# Designing a minibinder for Replication factor A protein 3

The target is Replication factor A protein 3 from Sistotremastrum, possibly a single domain of it.

Target sequence: MAQIEDVRINGKMMGEYVGKIARMVGKVNRVVDRSAVFTTSDGMTISVTLLPDAKITDTIVEFVGQVVNDTTLKMLAVYNMGDDEDLLSVVDQTVELIHKPQFSNMFY

Starting binder sequence: QLNFLNFNLDDSPKKASLLDLLFKPKYTEEEIKSKLKEGFEAEGDVDVEVTSERDEENGVLIVTVTVTSKDDPDDVQVIYFIFLLYQ

Computed backbone of the complex, before any changes:
């Protein structure tokens, strides 16, 4: 996957994107084997299936992945975004804003 | 309710915010500014000012949206959008 234009979503939007590639910013709570327990920008807990070489060094990350269902994302890439949890509310406000009809086709 | 305008709790004026999310532009700089102005004006009874700055060192366009409530001119919110200049 070489596209950086994948849409950013939050947890409540996942059901609309099943089978599609999306970007999700959130908090990595813990990593168990090949899965991460991940809090989305809107506060939902989901599972992220990790690639074997995933490099997660920060609490806040952006996953790019395929939405498997409304609680599971299959990772394609991860970007570390620091440890400031206050970022999540700012990101979620941005996600909600970019999906409003008046901003259609502007951000993706 | 203007959820995107409430992420900073201050009496007045509200502090500036910066979003670290990078966007690939689909429009020219001037079109981006016009679309942001119109979009924020559609959300409420506000005055909207949009300015932009090229950060050539980091390869980004920083767009600053300043939203002022018409009911309370001290109620000001600043929102930043960062777009890639080159892709």
């Amino acid at each position: 996957m070489a596209q950086i234009e994948d849409v950013r979503i939050n947890g409540k939007m996942m059901g609309e994107y099943v089978g599609k590639i999306a970007r999700m910013v959130g908090k990595v709570n813990r990593v168990v084997d090949r899965s991460a327990v991940f809090t989305t920008s809107d506060g939902m807990t989901i599972s992220v299936t990790l690639l074997p070489d995933a490099k997660i060094t920060d609490t806040i990350v952006e996953f790019v992945g395929q939405v498997v269902n409304d609680t599971t994302l299959k990772m394609l890439a991860v970007y570390n975004m620091g440890d400031d949890e206050d970022l999540l509310s700012v990101v979620d406000q941005t996600v909600e804003l970019i999906h409003k009809p008046q901003f259609s086709n502007m951000f993706y | 309710q203007l959820n995107f305008l409430n992420f900073n709790l201050d009496d007045s004026p509200k502090k500036a915010s910066l979003l670290d999310l990078l966007f690939k532009p689909k429009y020219t700089e001037e079109e981006i500014k016009s679309k942001l102005k119109e979009g924020f004006e559609a959300e409420g009874d506000v005055d909207v000012e949009v300015t932009s700055e090229r950060d050539e060192e980091n390869g980004v366009l920083i767009v600053t949206v300043t939203v002022t409530s018409k009911d309370d001119p001290d109620d000001v919110q600043v929102i930043y959008f960062i777009f890639l200049l080159y892709q």

All structures here are predicted, and every binding outcome is computed from their interfaces rather than measured.

## The binder's N-terminal loop and the nonpolar contacts

What happens when the first round makes the swaps N3H and F23E in the binder's long N-terminal loop?

Predicted binding is weaker than for the starting design, which is kept. Binder Asn3 only grazes target Gln93, but Phe23 rests against target Thr94, Ile98 and Phe107. The variant cannot be placed reliably, so its contacts are unknown. Burying a charged glutamate in that largely nonpolar patch is probably costly.

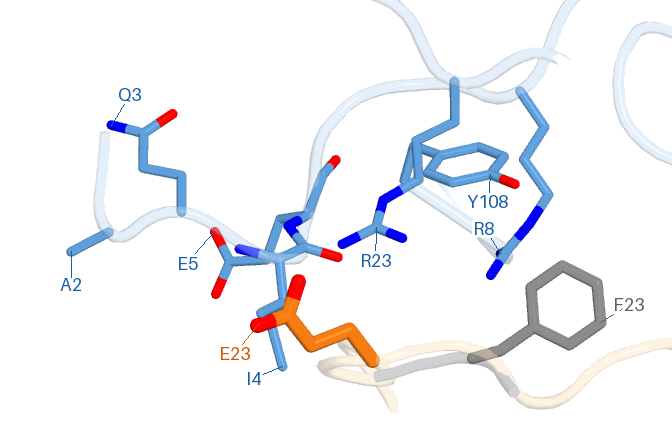
F23E on the earlier design's pose, with the old side chain gray, the new one orange and target residues, including Arg8, Arg23 and Tyr108, blue. Only one of the repeated predictions is pictured each time, with dashes for its possible hydrogen bonds; some don't hold up in repeat predictions, and the text doesn't count them.

How do N3E and F7S, near the start of that loop, affect the design?

They are predicted to destabilize the complex and are dropped. Binder Phe7 lies against target Val90, while Asn3 has only its faint contact with target Gln93. No dependable pose emerges for the variant, but a small, polar serine would be unlikely to cover the valine as a phenyl ring does.

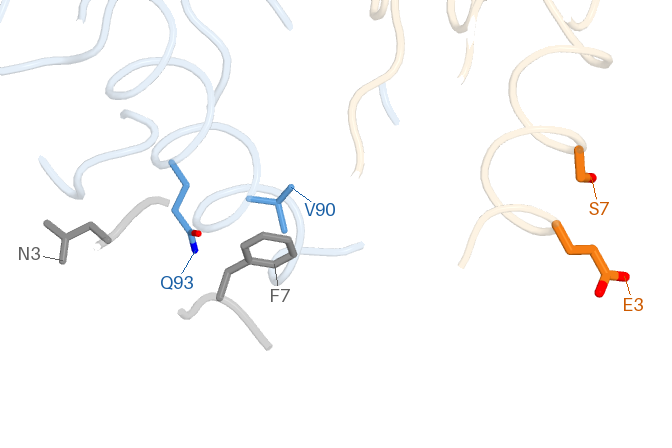
F7S and N3E laid onto the earlier pose, beside target Val90 and Gln93.

What comes of pairing L21F in the loop with F81M in the binder's third strand?

The pair weakens predicted binding and is set aside. Binder Leu21 meets target Arg8 and Val91, and binder Phe81 meets target Leu97 and Phe107. Both replacements are hydrophobic, yet the binder's position becomes uncertain, suggesting that shape matters at one or both sites.

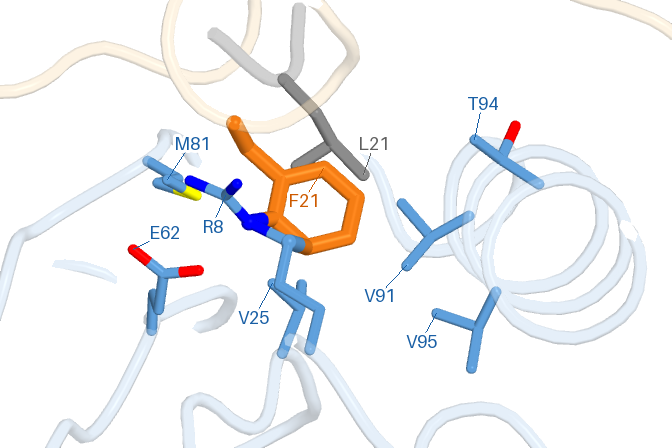
L21F among target Arg8, Val25, Glu62, Met81, Val91, Thr94 and Val95.

## Where the loop and first helix meet the target's tail

How does the binder fare with K26L in the loop and F40E in its first helix?

Predicted binding is weaker, so the starting design stays. Binder Lys26 lies along target Tyr108 and hydrogen-bonds to its backbone, while binder Phe40 covers target Leu97 and Phe103. The new contacts cannot be established. Either swap could hurt, since a leucine side chain cannot donate a hydrogen bond and glutamate is a poor partner for nonpolar groups.

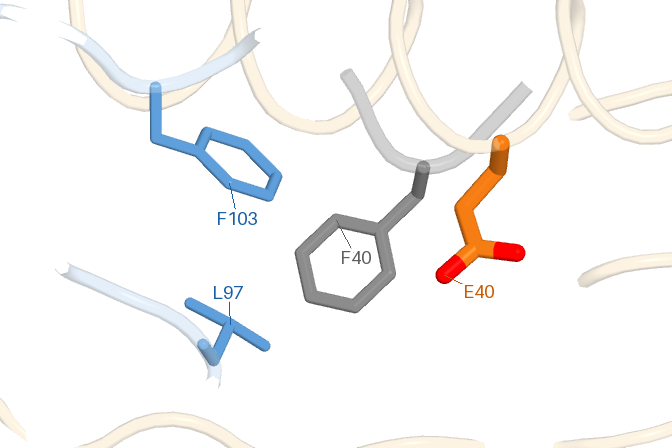
F40E laid onto the earlier pose, with target Leu97 and Phe103.

What do F23M in the loop and K35P in the first helix do together?

The complex is predicted to be less stable, and neither is kept. Methionine removes the binder ring that meets target Thr94, Ile98 and Phe107, and proline replaces a lysine that leans on target Met106. Proline also lacks the backbone NH that a helix needs and may distort this one, though there is no trustworthy pose to check.

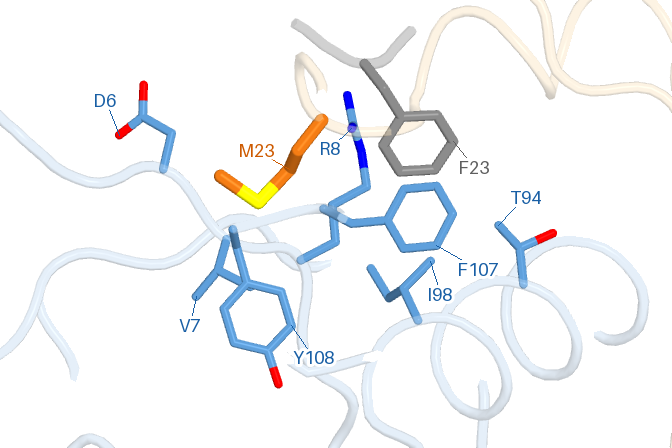
F23M with nearby target residues, including Arg8, Thr94, Ile98 and Phe107.

Which way does a round with L21Q in the loop and L36R in the helix go?

It goes toward weaker predicted binding, leaving the start as the best design so far. Binder Leu21 contacts target Arg8 and Val91, and binder Leu36 sits against target Phe103 and Met106. The variant's placement is unresolved, but polar or charged replacements plausibly fit these mostly hydrophobic sites less well.

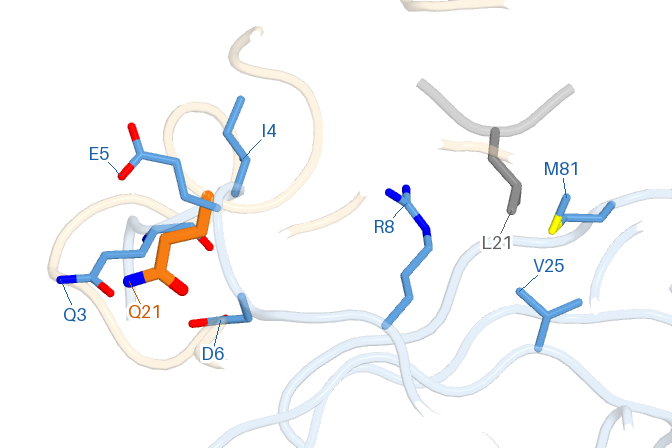
L21Q laid onto the earlier pose, near target residues including Arg8, Val25 and Met81.

## The middle of the loop and the interface edges

What is the effect of D20H in the loop with V60T in the second strand?

Predicted binding is stronger, and this becomes the best design so far. Binder Asp20 brushes target Met81, and His20 brushes both Met81 and Arg8. Binder position 60 has no lasting target contact before or after. These faint contacts do not explain the gain, and neither swap can be credited alone.

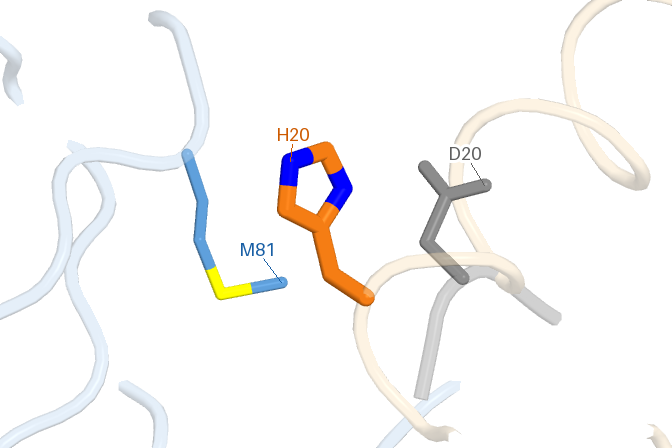
D20H beside target Met81.

On that new background, what follows from L18K in the loop and G39L in the first helix?

Predicted binding is far weaker, and both swaps are discarded. Binder Leu18 rests on target Val90, while binder Gly39 just reaches target Gln102 and Phe103. The variant has no reliable pose. Lysine may spoil a hydrophobic contact, and leucine may crowd a spot where glycine allows a close approach.

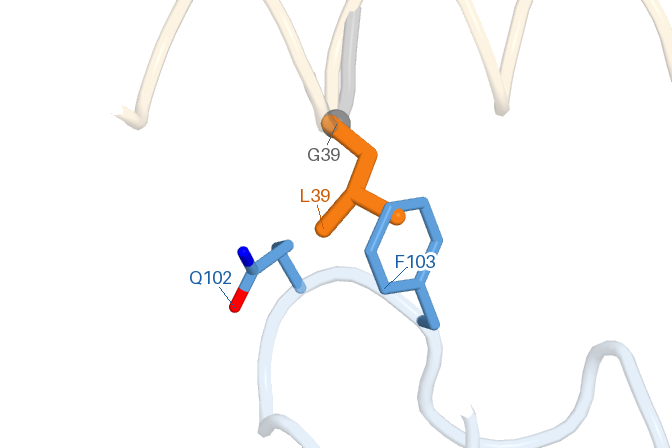
G39L laid onto the earlier pose, next to target Gln102 and Phe103.

How does the complex respond to L21D in the loop and K35Y in the helix?

The swaps are predicted to destabilize it greatly and are not kept. Beforehand, binder Leu21 lies against target Arg8, and binder Lys35 against target Met106. Aspartate might seem a natural partner for arginine, but no dependable pose supports a salt bridge. The lost nonpolar surface, or repulsion from nearby target Glu62, may outweigh any attraction.

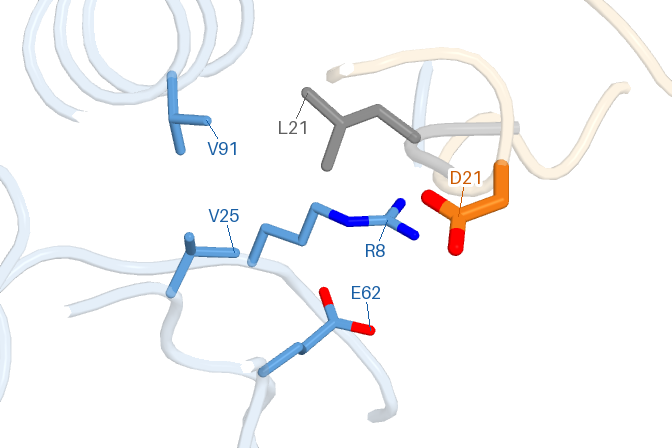
L21D laid onto the earlier pose, among target Arg8, Val25, Glu62 and Val91.

What changes with L5K near the N-terminus and F83Y in the third strand?

Predicted binding weakens, so the best design so far stands. Binder Tyr83 keeps the ring contact with target Phe107 and adds a hydrogen bond to the backbone of target Met106, but Lys5 loses the leucine's contact with target Gln93. Binder Leu2, Lys15 and Leu18 also gain contacts with target Lys100, Leu87 and Met81, respectively. The loss at Gln93 or the cost of burying a hydroxyl may be responsible; added contacts alone do not ensure improvement.

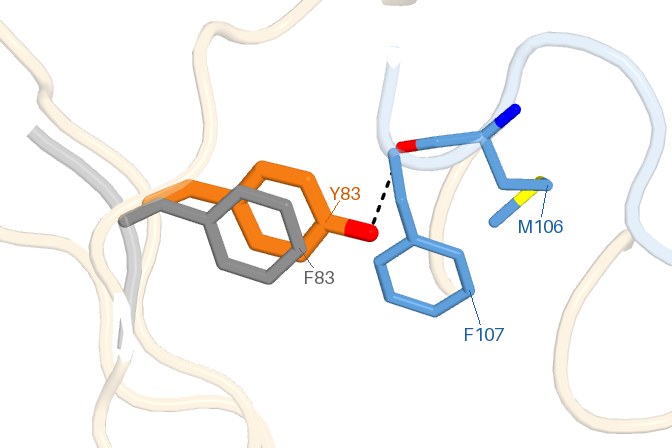
F83Y with target Met106 and Phe107.

What if L21D comes with I32L, in the first helix, as its partner?

Binding is predicted to be much weaker, and the pair is dropped. Binder Ile32 only skims target Met106, while Leu21 contacts target Arg8, and the variant cannot be positioned with confidence. Two large setbacks now share L21D, which casts suspicion on the aspartate without isolating it.

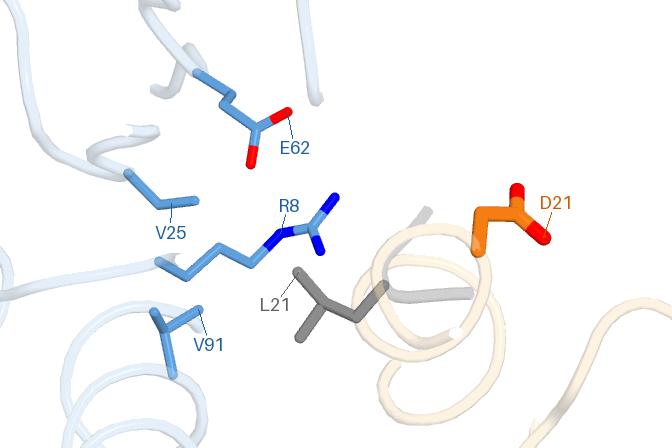
L21D with target Arg8, Val25, Glu62 and Val91.

Where do Y27F at the loop's end and G39A in the helix leave the design?

They leave it with weaker predicted binding and are not carried forward. Binder Tyr27 contacts target Met106, and Phe27 reaches target Asn105 as well. Binder Ala39 presses on target Phe103, which glycine only skirted. The contacts show no obvious defect, though the missing hydroxyl or the added methyl could be unfavorable.

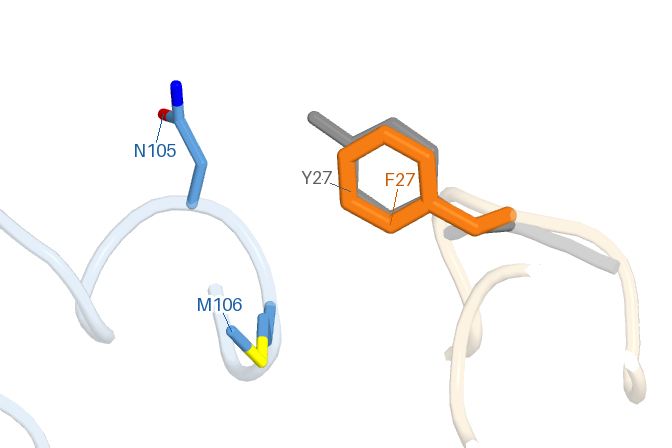
Y27F beside target Asn105 and Met106.

## The loop backbone and the binder's ends

What results from the two loop swaps L18P and P25S?

They are predicted to stabilize the complex, and they join D20H and V60T in the best design so far. Binder Pro18 only brushes target Val90 and Thr94, whereas leucine sat against Val90. Binder Ser25 touches target Met106 and hydrogen-bonds to its backbone, where proline had no steady contact.

Binder Lys24 also gains a backbone-to-backbone hydrogen bond with target Tyr108, binder Lys26 trades its bond to Tyr108 for a backbone pairing with target Asn105, and binder Asn6 bonds to target Gln93. Removing the rigid Pro25 may let the loop align with the target's tail, although Pro18 could contribute too.

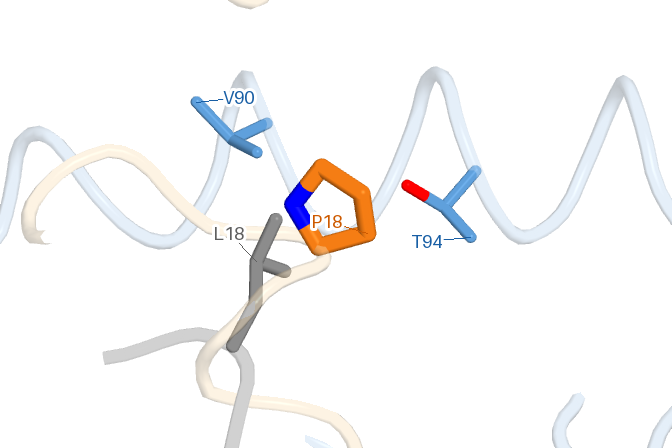
L18P near target Val90 and Thr94.

How do Q1V at the N-terminus and L84M in the third strand play out?

The round gives stronger predicted binding, and both swaps enter the best design so far. Neither position holds a target contact before or after. Elsewhere, binder Phe7 settles against target Gln93 and binder Pro18 against target Thr94, while binder Asn6 loses its bond to Gln93. The effect appears indirect, and its cause is unclear.

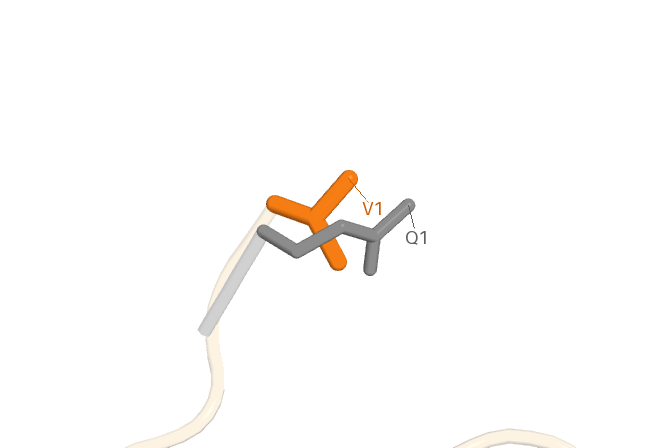
Q1V, with no target residue close enough to be drawn.

## The surface around the target's helix

What does combining A16Y in the loop with F81V in the third strand do?

It sharply weakens predicted binding and is rejected. Binder Ala16 hardly reaches target Val90, while binder Phe81 spans target Leu97 and Phe107. With the new pose uncertain, one inference is that valine is too short to bridge those residues; the bulky tyrosine may also disturb the loop.

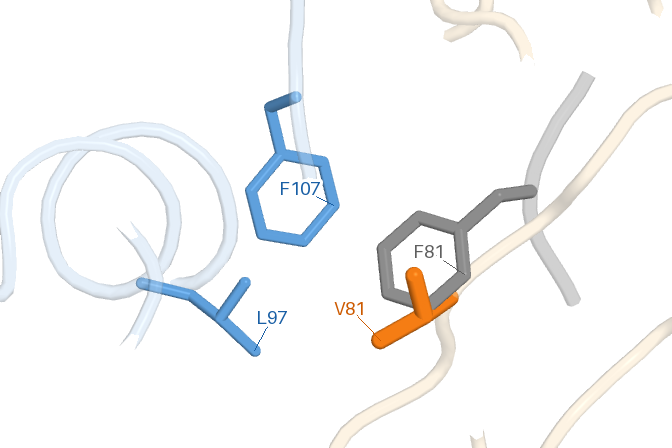
F81V with target Leu97 and Phe107.

How does L21F perform alongside E43Q in the first helix?

The complex is predicted to be far less stable, so neither swap stays. Binder Phe21 retains the leucine's contacts with target Arg8, Val91 and Thr94 and adds Val25. Neutral Gln43, however, loses the glutamate's salt bridge with target Lys100 and hydrogen bond to target Gln102, leaving only glancing contacts.

The pose shifts, and binder Phe7, Pro18 and His20 lose their hold on target Gln93, Thr94 and Leu87, respectively. The missing charge, a larger ring displacing the loop, or both could account for this.

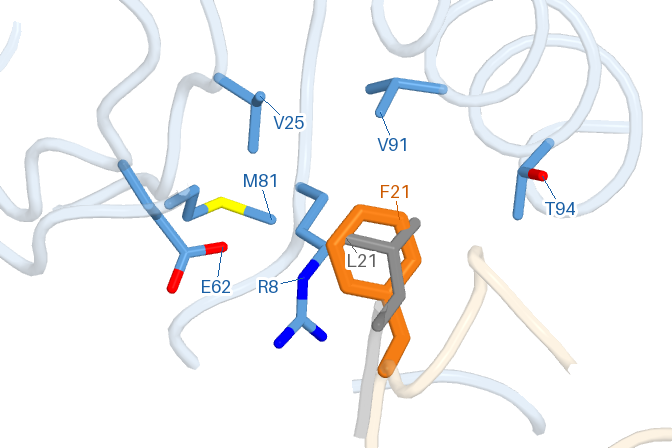
L21F surrounded by target Arg8, Val25, Glu62, Met81, Val91 and Thr94.

What about L21V and K24R, both in the loop?

Predicted binding falls steeply, and the best design so far is unchanged. Binder Val21 keeps target Arg8 but misses Val91 and Thr94, probably because it is shorter than leucine. Binder Arg24 merely skims the target's tail and loses the backbone pairing with Tyr108. Binder Ser25 no longer rests on target Met106, and Lys26 loses its bond to target Asn105 and its contact with Tyr108. New contacts from binder Phe23 to target Ile98 and binder Ile32 to target Met106 apparently do not compensate.

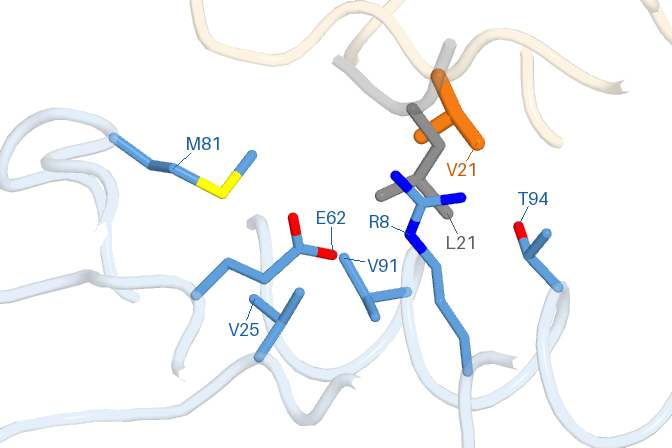
L21V with target residues including Arg8, Val91 and Thr94.

What happens with P18K in the loop and G39A in the helix?

The pair is predicted to destabilize the complex severely and is discarded. Binder Lys18 gives up the proline's contact with target Thr94 and just grazes Met81, while binder Ala39 bears more firmly than glycine on target Gln102 and Phe103. Binder Phe23 gains target Ile98, but His20 loses target Leu87. Every round enlarging Gly39 has fared worse, which fits a tight space, though each also carried another swap.

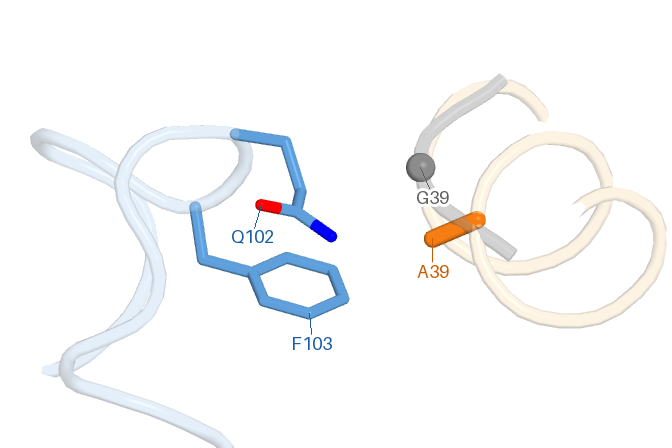
G39A next to target Gln102 and Phe103.

How does the design respond to the loop swaps H20F and F23G?

Its predicted binding is far weaker, and the swaps are not adopted. Binder His20 had rested against target Leu87, and binder Phe23 against target Thr94 and Phe107. The variant yields no credible placement. Glycine removes the ring and makes the backbone more flexible, which a new ring at position 20 seemingly cannot offset.

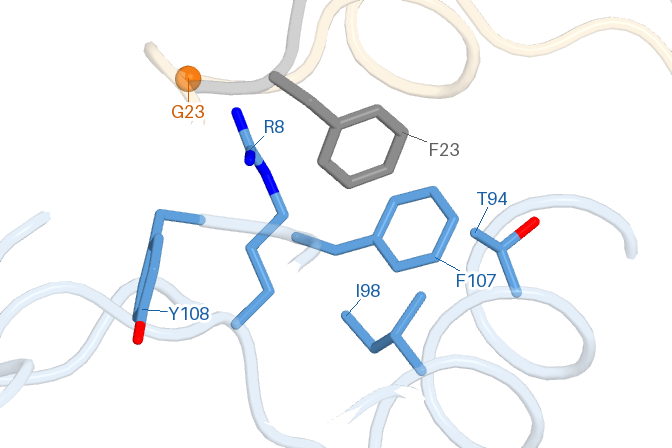
F23G laid onto the earlier pose, with target Arg8, Thr94, Ile98, Phe107 and Tyr108.

## The whole interface

The best design overall carries Q1V, L18P, D20H, P25S, V60T and L84M. Its predicted binding is far stronger than that of the start, and its interface is modelled with confidence.

Final binder sequence: VLNFLNFNLDDSPKKASPLHLLFKSKYTEEEIKSKLKEGFEAEGDVDVEVTSERDEENGTLIVTVTVTSKDDPDDVQVIYFIFMLYQ

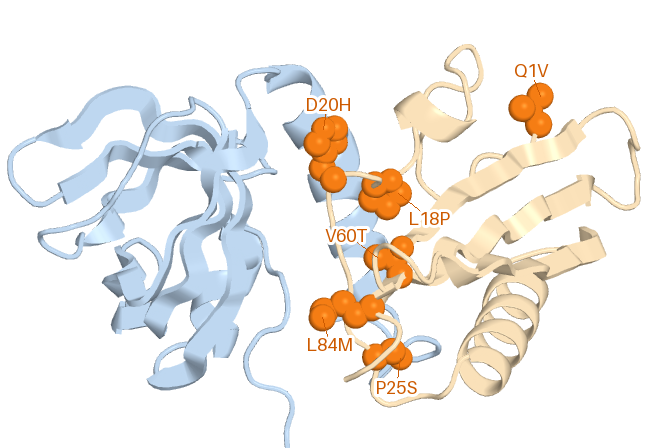
The final complex, with the target pale blue, the binder pale orange and side chains that differ from the start as orange spheres.

The predictions favor hydrophobic cover for the target's C-terminal helix and tail. Aromatic rings at binder positions 23, 40, 81 and 83, together with Leu36, meet target Thr94, Leu97, Phe103, Met106 and Phe107. Leucine appears to suit binder position 21, against target Arg8, Val91 and Thr94. Binder Phe7, Pro18, His20 and Lys35 extend the surface to target Gln93, Thr94, Leu87 and Met106, respectively.

They also favor specific polar contacts: an acidic side chain at binder position 43 for target Lys100 and Gln102, and a loop from Lys24 to Tyr27 that hydrogen-bonds along the backbone of the target's tail, with a small polar residue at position 25.

Because the swaps came in pairs, lessons about single positions remain inferences. With that limit, the predictions favor keeping Gly39 small and avoiding charges at the hydrophobic sites, loss of the aromatic rings, proline within the first helix, and even similar substitutes for Leu21.